Scientist: The target is a nucleotide pyrophosphohydrolase from Chloroflexota: MEIKELIIKSHEIAKSKGWWDVDRGIPELIALMHSELSEALEEYRDEENLNVRFKDNKPLGFTVELADVLIRIFDMAGKYELDLDYALEEKIKYNSTRNYRHGNKKA

The starting antibody Fv, with heavy (HC) and light (LC) chains each numbered sequentially, is: VH: EVQLVQSGAEVKKPGESLKISCKGSGYSFRNLYIGWVRQMPGKGLEWMGIININNGRTRYSPSFQGQVTISADKSISTAYLQWSSLKASDTAMYYCARLRFYQNSFDFWGQGTLVTVSS VL: DIVMTQSPDSLAVSLGERATINCKSSQSLAFSSLSIYFLAWYQQKPGQPPKLLIYWADKRESGVPDRFSGSGSGTDFTLTISSLQAEDVAVYYCQQSLKYPYTFGQGTKVEIK

Predicted complex (target, then binder):
């Protein structure tokens, strides 16, 4: 499934569920993405949660939390017409031409 | 409210240059695509090409590639359509329109710029 | 290029009656696996710019009256005006936006009978 397809699907689902009945600002959306990343970190601390697993047909686990972040990014891109394909293409091109990394810099 | 305002009508002679404009206002146009559409007198609509105002990337219809130049000035949210040497066959109405990127449809149209090229 | 062919070229319909315009593409307009078709309908009244009516073949643009509806799939699409009003006298265009160059149908003129 290509990124454009994922963006369209994520945003259409969000609209159909009433998520956009009231406009949501970018700061709020970023905060929600940070919340999903915090859930991913918590899943990592429990090693048995690294894989996709199911409880009552609900997908759970570290990788699912990362997927939730991606879905939120795709939904926001659909709402605000953010050209993620172009941005990724340009960033990957730029990164492939950078000098070799010096030292280990962690996030 | 989103608006696209085009420059006024032009009367030109063959061989003259021309640059017409399409200015967007209302909603942010930083990430918008503006297309140009020609309508010859009494004829249908023809897509000429499209530009992303933010990064200047263009795509032309093969029929118009090399015949016109599409450009933008993002600082004033304006797209341009330009001829280096007009022909009588360039006489037409020219519309600009905003492409809704993921809907891939033109949801707002400028009022049009009539270009008349005659001796 | 994807060729868009409309039928009929012109149509006369009595007030309050149904108007039906067909559009056929030379290739499928399906976008990926989503069953979304990149087919739009525009209305152009005399002396005015075109106005978007329908996107994705069957989605009505905001502010467009309920009497306008789109349908179809693959290569065959239809615009329906369920109860023609005097203000609906216009030329109607279909357009594909799946592949460059984007292309329009030749237009269908709708008149009051």
């Amino acid at each position: 499934m290509e990124i454009k397809e994922l963006i369209i699907k994520s945003h259409e689902i969000a609209k159909s569920k009433g998520w956009w009945d009231v406009d949501r600002g970018i700061p709020e959306l970023i905060a929600l993405m940070h919340s999903e990343l915090s859930e991913a970190l918590e899943e990592y601390r429990d090693e048995e949660n690294l894989n996709v697993r199911f409880k009552d047909n609900k997908p759970l686990g570290f990788t699912v939390e990362l997927a939730d972040v991606l879905i939120r990014i795709f939904d926001m891109a659909g709402k605000y017409e953010l050209d993620l394909d172009y941005a990724l293409e340009e960033k990957i091109k730029y990164n492939s031409t950078r000098n070799y990394r010096h030292g280990n810099k962690k996030a | 409210e989103v608006q696209l305002v085009q420059s006024g009508a032009e009367v030109k002679k063959p061989g003259e240059s021309l640059k017409i404009s399409c200015k967007g206002s209302g909603y942010s146009f930083r990430n918008l695509y503006i297309g140009w559409v020609r309508q010859m007198p009494g004829k249908g609509l023809e897509w000429m090409g499209i530009i992303n105002i933010n990064n200047g990337r263009t795509r032309y219809s093969p029929s118009f590639q090399g015949q016109v130049t599409i450009s933008a000035d993002k600082s004033i949210s304006t797209a341009y359509l330009q001829w280096s040497s007009l022909k009588a066959s360039d006489t037409a109405m020219y519309y600009c329109a905003r492409l809704r990127f993921y809907q891939n449809s033109f949801d707002f149209w400028g009022q049009g710029t009539l270009v008349t090229v005659s001796s | 290029d994807i060729v868009m062919t409309q039928s009929p070229d012109s149509l006369a319909v009595s007030l309050g009656e149904r108007a039906t315009i067909n559009c056929k593409s030379s290739q499928s307009l399906a976008f990926s696996s989503l069953s979304i078709y990149f087919l739009a309908w525009y209305q152009q009244k005399p002396g005015q710019p075109p106005k978007l009516l329908i996107y994705w073949a069957d989605k009505r643009e905001s502010g467009v009256p309920d009497r306008f509806s789109g349908s179809g799939s693959g290569t065959d699409f239809t615009l329906t005006i369920s109860s023609l009003q005097a203000e609906d006298v216009a030329v109607y265009y279909c357009q594909q936006s799946l592949k460059y160059p984007y292309t329009f149908g030749q237009g269908t003129k709708v008149e009051i009978k």

All structures and outcomes here are computed predictions, not assay measurements.

What does HC N55D, in CDR-H2, do in the first trial?

Colleague: The modelled interface improves. HC Asn55 rests against target Tyr86, whereas aspartate only grazes it. Nearby, HC Arg57 gains a salt bridge to target Asp83, so the new negative charge may help position that arginine. This becomes the working design.

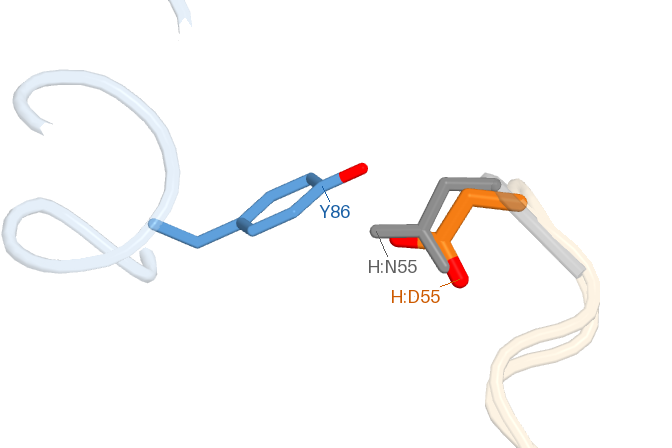
HC N55D beside target Tyr86, with the old side chain gray, the new one orange and the target's residues blue. Throughout, dashed lines are the polar contacts of just the one model drawn; some don't hold up in repeat predictions, and the text doesn't count them.

Scientist: What about HC Y33N + HC R57K + LC S32P?

Colleague: It ranks lower and is dropped. Beforehand, HC Tyr33 and Arg57 both bond to target Asp83, and LC Ser32 hydrogen-bonds to target Glu5. The variant cannot be placed reliably, leaving its contacts and the responsible mutation unknown.

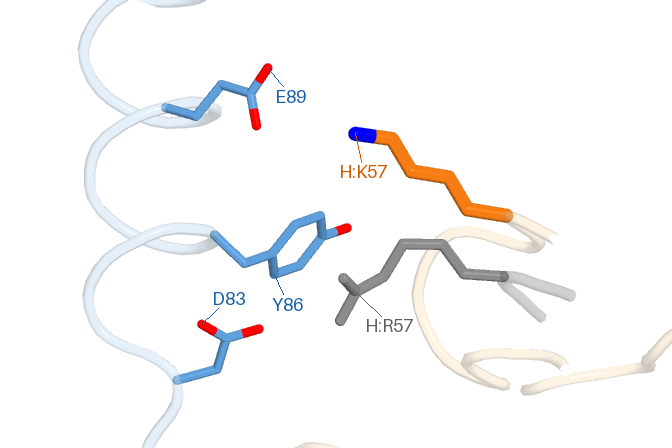
HC R57K with target Asp83, Tyr86 and Glu89.

Scientist: And HC F101G + LC L34M + LC Y55N?

Colleague: Predicted binding is weaker, so the working design stays. HC Phe101 ordinarily lies against target Glu81 and Asp83, and LC Leu34 against target Glu5, Ile8 and Lys9; framework LC Tyr55 has no lasting contact. Glycine could cost packing and loosen CDR-H3, but the new pose is too uncertain to tell.

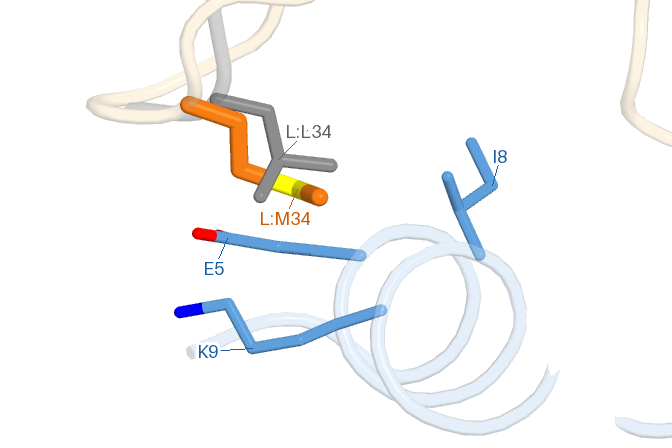
LC L34M with target Glu5, Ile8 and Lys9.

Scientist: How does HC R98Y, in CDR-H3, fare?

Colleague: It ranks about level and is not kept. Tyrosine hydrogen-bonds to target Glu81 where arginine has no stable contact. HC Arg30 also gains a salt bridge to that glutamate, while HC Arg100 stops packing against it. The changes may cancel.

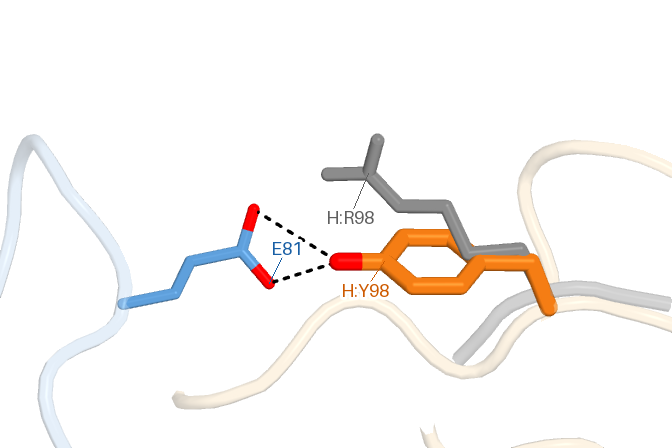
HC R98Y with target Glu81.

Scientist: What happens with LC F31M, in CDR-L1?

Colleague: The predicted effect is neutral, and phenylalanine stays. Both side chains cover Lys4, Glu5 and Ile8 on a target helix, suggesting that a flexible hydrophobic group can replace the ring. LC Ser33 loses its hydrogen bond to target Glu5, and HC Arg100 its packing against target Glu81, at no evident net cost.

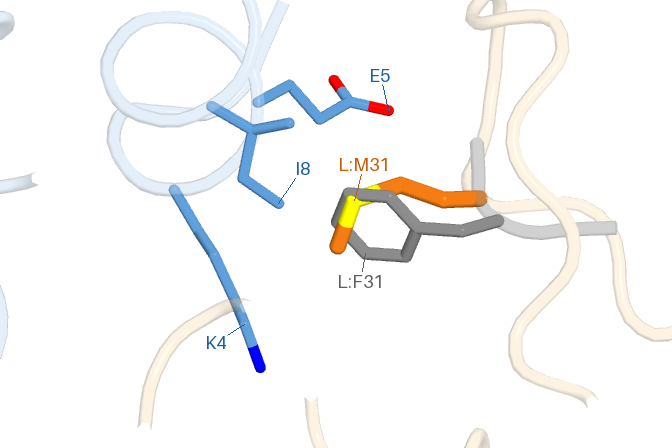
LC F31M with target Lys4, Glu5 and Ile8.

Scientist: Back in CDR-H2, what does HC D55F do?

Colleague: The modelled interface deteriorates, so aspartate remains. Phenylalanine meets target Tyr86 more fully, as the original asparagine does, yet both rank below aspartate. I infer that charge matters more here than added contact.

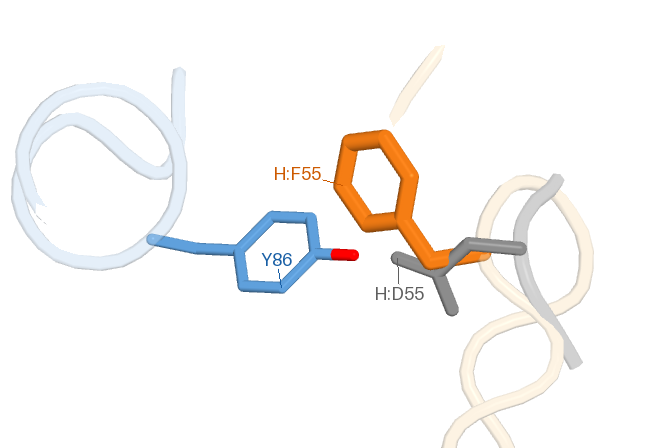
HC D55F with target Tyr86.

Scientist: And HC F29I, in CDR-H1?

Colleague: Predicted binding is essentially unchanged, and the mutation is set aside. Phenylalanine touches target Tyr80, while isoleucine has no consistent partner on the target. That ring contact seems dispensable in this design.

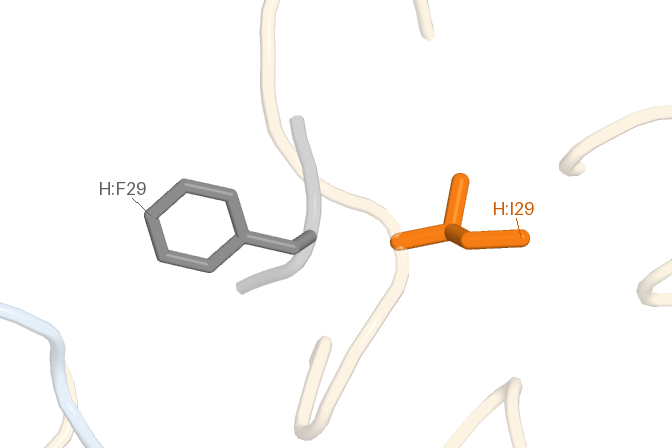
HC F29I, with the old binder laid onto the new pose and no target residue near enough to draw.

Scientist: What comes of HC Y33W, in the same loop?

Colleague: It is superior by the score and joins the working design. Tyrosine's hydrogen bond to target Asp83 disappears, and the larger tryptophan makes no persistent target contact. The contacts do not explain this gain.

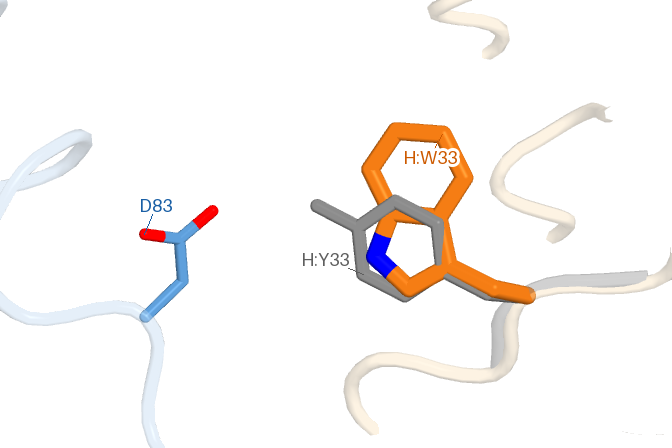
HC Y33W with target Asp83.

Scientist: How about HC R100H + HC F101L, in CDR-H3?

Colleague: Predicted binding is stronger, and both carry forward. Histidine packs against target Glu81 in place of arginine's salt bridge, and HC Arg98 now pairs with that glutamate. Leucine preserves phenylalanine's contacts with target Glu81 and Asp83 and adds a backbone hydrogen bond to target Lys4, though HC Tyr102 loses packing against target Leu82. Smaller side chains may let the loop settle better, but this trial cannot divide the credit.

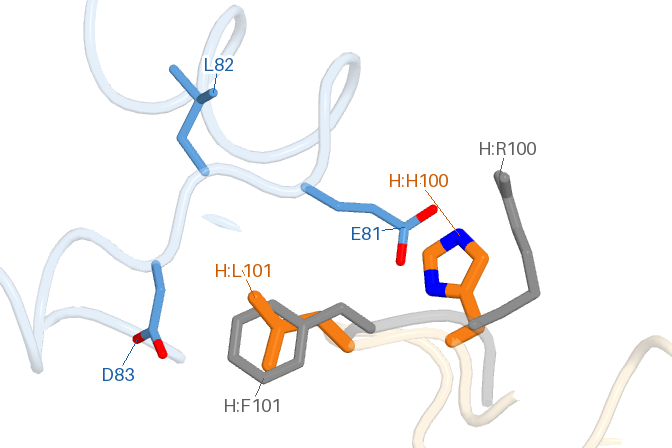
HC R100H + HC F101L with target Glu81, Leu82 and Asp83.

Scientist: What follows from HC N104W + LC L34P?

Colleague: The predicted effect is strongly negative, and neither is kept. Tryptophan leans on target Lys4 without asparagine's hydrogen bond, and proline gives up leucine's contacts with target Glu5, Ile8 and Lys9. HC Leu101 loses its bond to target Lys4, while HC Tyr102 shifts from that lysine toward target His11. Added bulk, proline's constrained backbone or both may displace the loops.

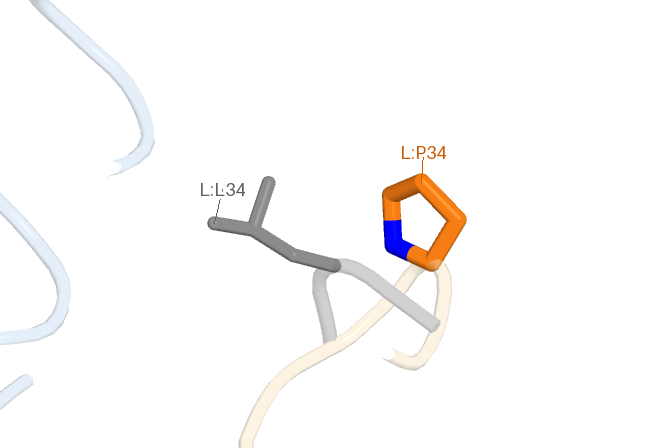
LC L34P, with the old binder overlaid on the new pose and no target residue within drawing range.

Scientist: And HC R30F + HC N31S + HC N52E?

Colleague: This ranks higher and becomes the working design. Where HC Arg30 has no steady partner, phenylalanine nestles against target Ile26, Tyr80 and Leu82, and its backbone hydrogen-bonds to that of Tyr80. HC Ser31 bonds to the backbone of target Glu81, a residue asparagine only brushes. HC position 52 makes no lasting contact either way. Covering the hydrophobic patch plausibly helps, although no mutation is isolated.

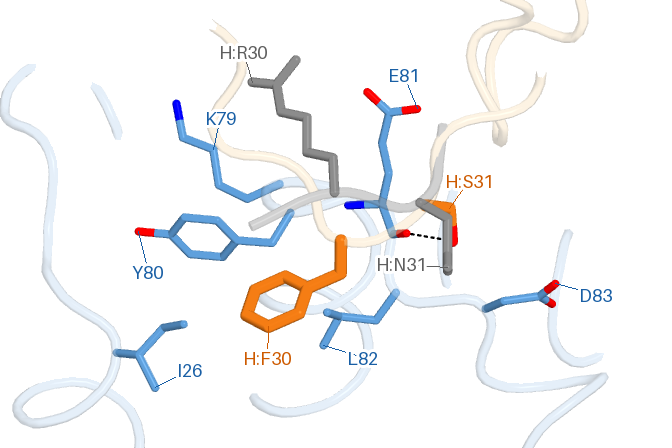
HC R30F + HC N31S with target Ile26 and Lys79 through Asp83.

Scientist: What does LC S33E do in CDR-L1?

Colleague: The design is comparable by the score, so serine stays. Its hydrogen bond to target Glu5 gives way to a glancing contact, unsurprising between like charges. That bond apparently contributes little.

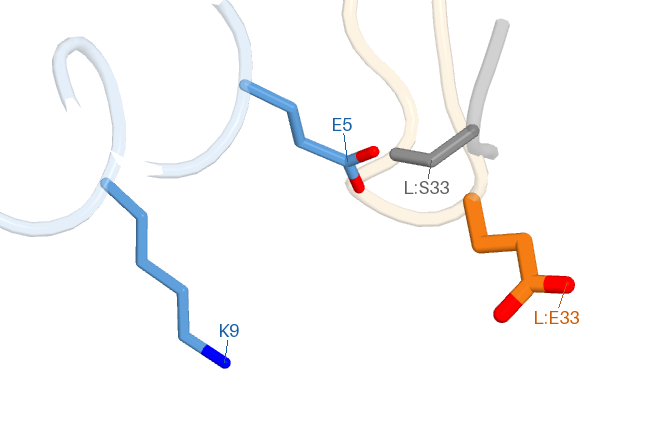
LC S33E with target Glu5 and Lys9.

Scientist: What about the reversion HC H100R?

Colleague: Predicted binding is much weaker, and histidine is retained. Arginine restores its salt bridge to target Glu81, but HC Leu101 loses its backbone bond to target Lys4. This isolates histidine's value in the working design, perhaps because it permits a better loop shape. A new salt bridge need not be a net gain.

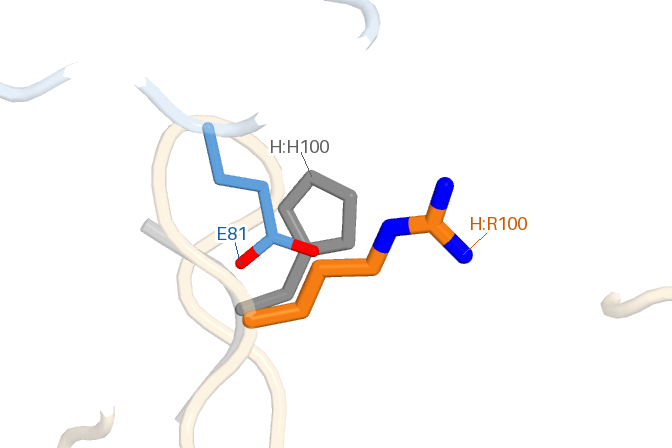
HC H100R with target Glu81.

Scientist: How does HC Y102L + HC N104S compare?

Colleague: It is inferior by the score and is discarded. Serine keeps asparagine's hydrogen bond to target Lys4. Leucine still touches target Ile7, Ile8 and Gly78, but lacks tyrosine's contacts with Lys4 and Glu81 and its bond to the Leu82 backbone. Losing the ring and hydroxyl is the likelier cause, though the mutations are not separated.

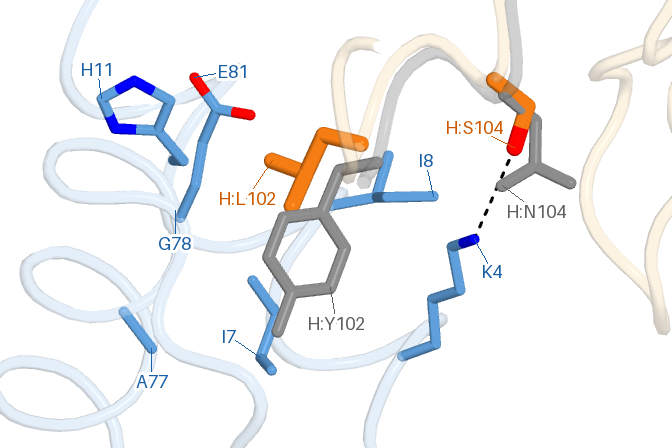
HC Y102L + HC N104S with target residues including Lys4, Ile7, Ile8, Gly78 and Glu81.

Scientist: And HC H100R + HC L101Q?

Colleague: The modelled interface deteriorates, so neither is adopted. Arginine again pairs with target Glu81, and the backbone bond from HC position 101 to target Lys4 again disappears. Glutamine keeps leucine's packing and adds a hydrogen bond to target Asp83, which might explain why the drop is milder than with arginine alone.

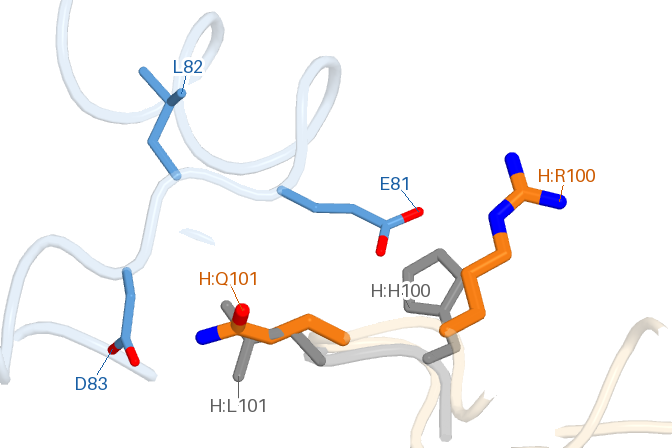
HC H100R + HC L101Q with target Glu81, Leu82 and Asp83.

Scientist: Which design is best overall?

Colleague: The one carrying HC R30F + N31S + Y33W + N52E + N55D + R100H + F101L, with LC unchanged. It ranks far higher than the start, and its interface is confidently predicted: VH: EVQLVQSGAEVKKPGESLKISCKGSGYSFFSLWIGWVRQMPGKGLEWMGIIEINDGRTRYSPSFQGQVTISADKSISTAYLQWSSLKASDTAMYYCARLHLYQNSFDFWGQGTLVTVSS VL: DIVMTQSPDSLAVSLGERATINCKSSQSLAFSSLSIYFLAWYQQKPGQPPKLLIYWADKRESGVPDRFSGSGSGTDFTLTISSLQAEDVAVYYCQQSLKYPYTFGQGTKVEIK

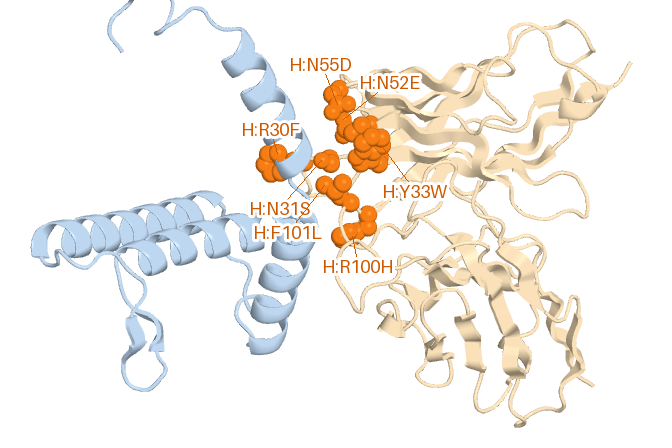
The final complex, with the target pale blue, the binder pale orange and side chains differing from the start as orange spheres.

Scientist: So what does this target want from a binder?

Colleague: The predictions favor packing and backbone hydrogen bonds around target Tyr80 through Asp83 and the helix bearing Lys4 and Ile8. In CDR-H3, the clearest preference is HC His100, accompanied by Leu101, an aromatic hydrogen-bond donor at 102, a small polar residue at 104 and Arg98 facing target Glu81.

They also favor hydrophobic HC Phe30 with small, polar Ser31, supported only as a group with Glu52, along with acidic HC Asp55 near Arg57 and, for unclear reasons, HC Trp33. Hydrophobic LC Phe31 and Trp56 cover the helix, with methionine tolerated at 31.

They disfavor arginine at HC 100, phenylalanine at HC 55, and tryptophan at HC 104 combined with proline at LC 34. Above all, they suggest avoiding new side-chain contacts that come at the expense of CDR-H3's backbone bond to target Lys4.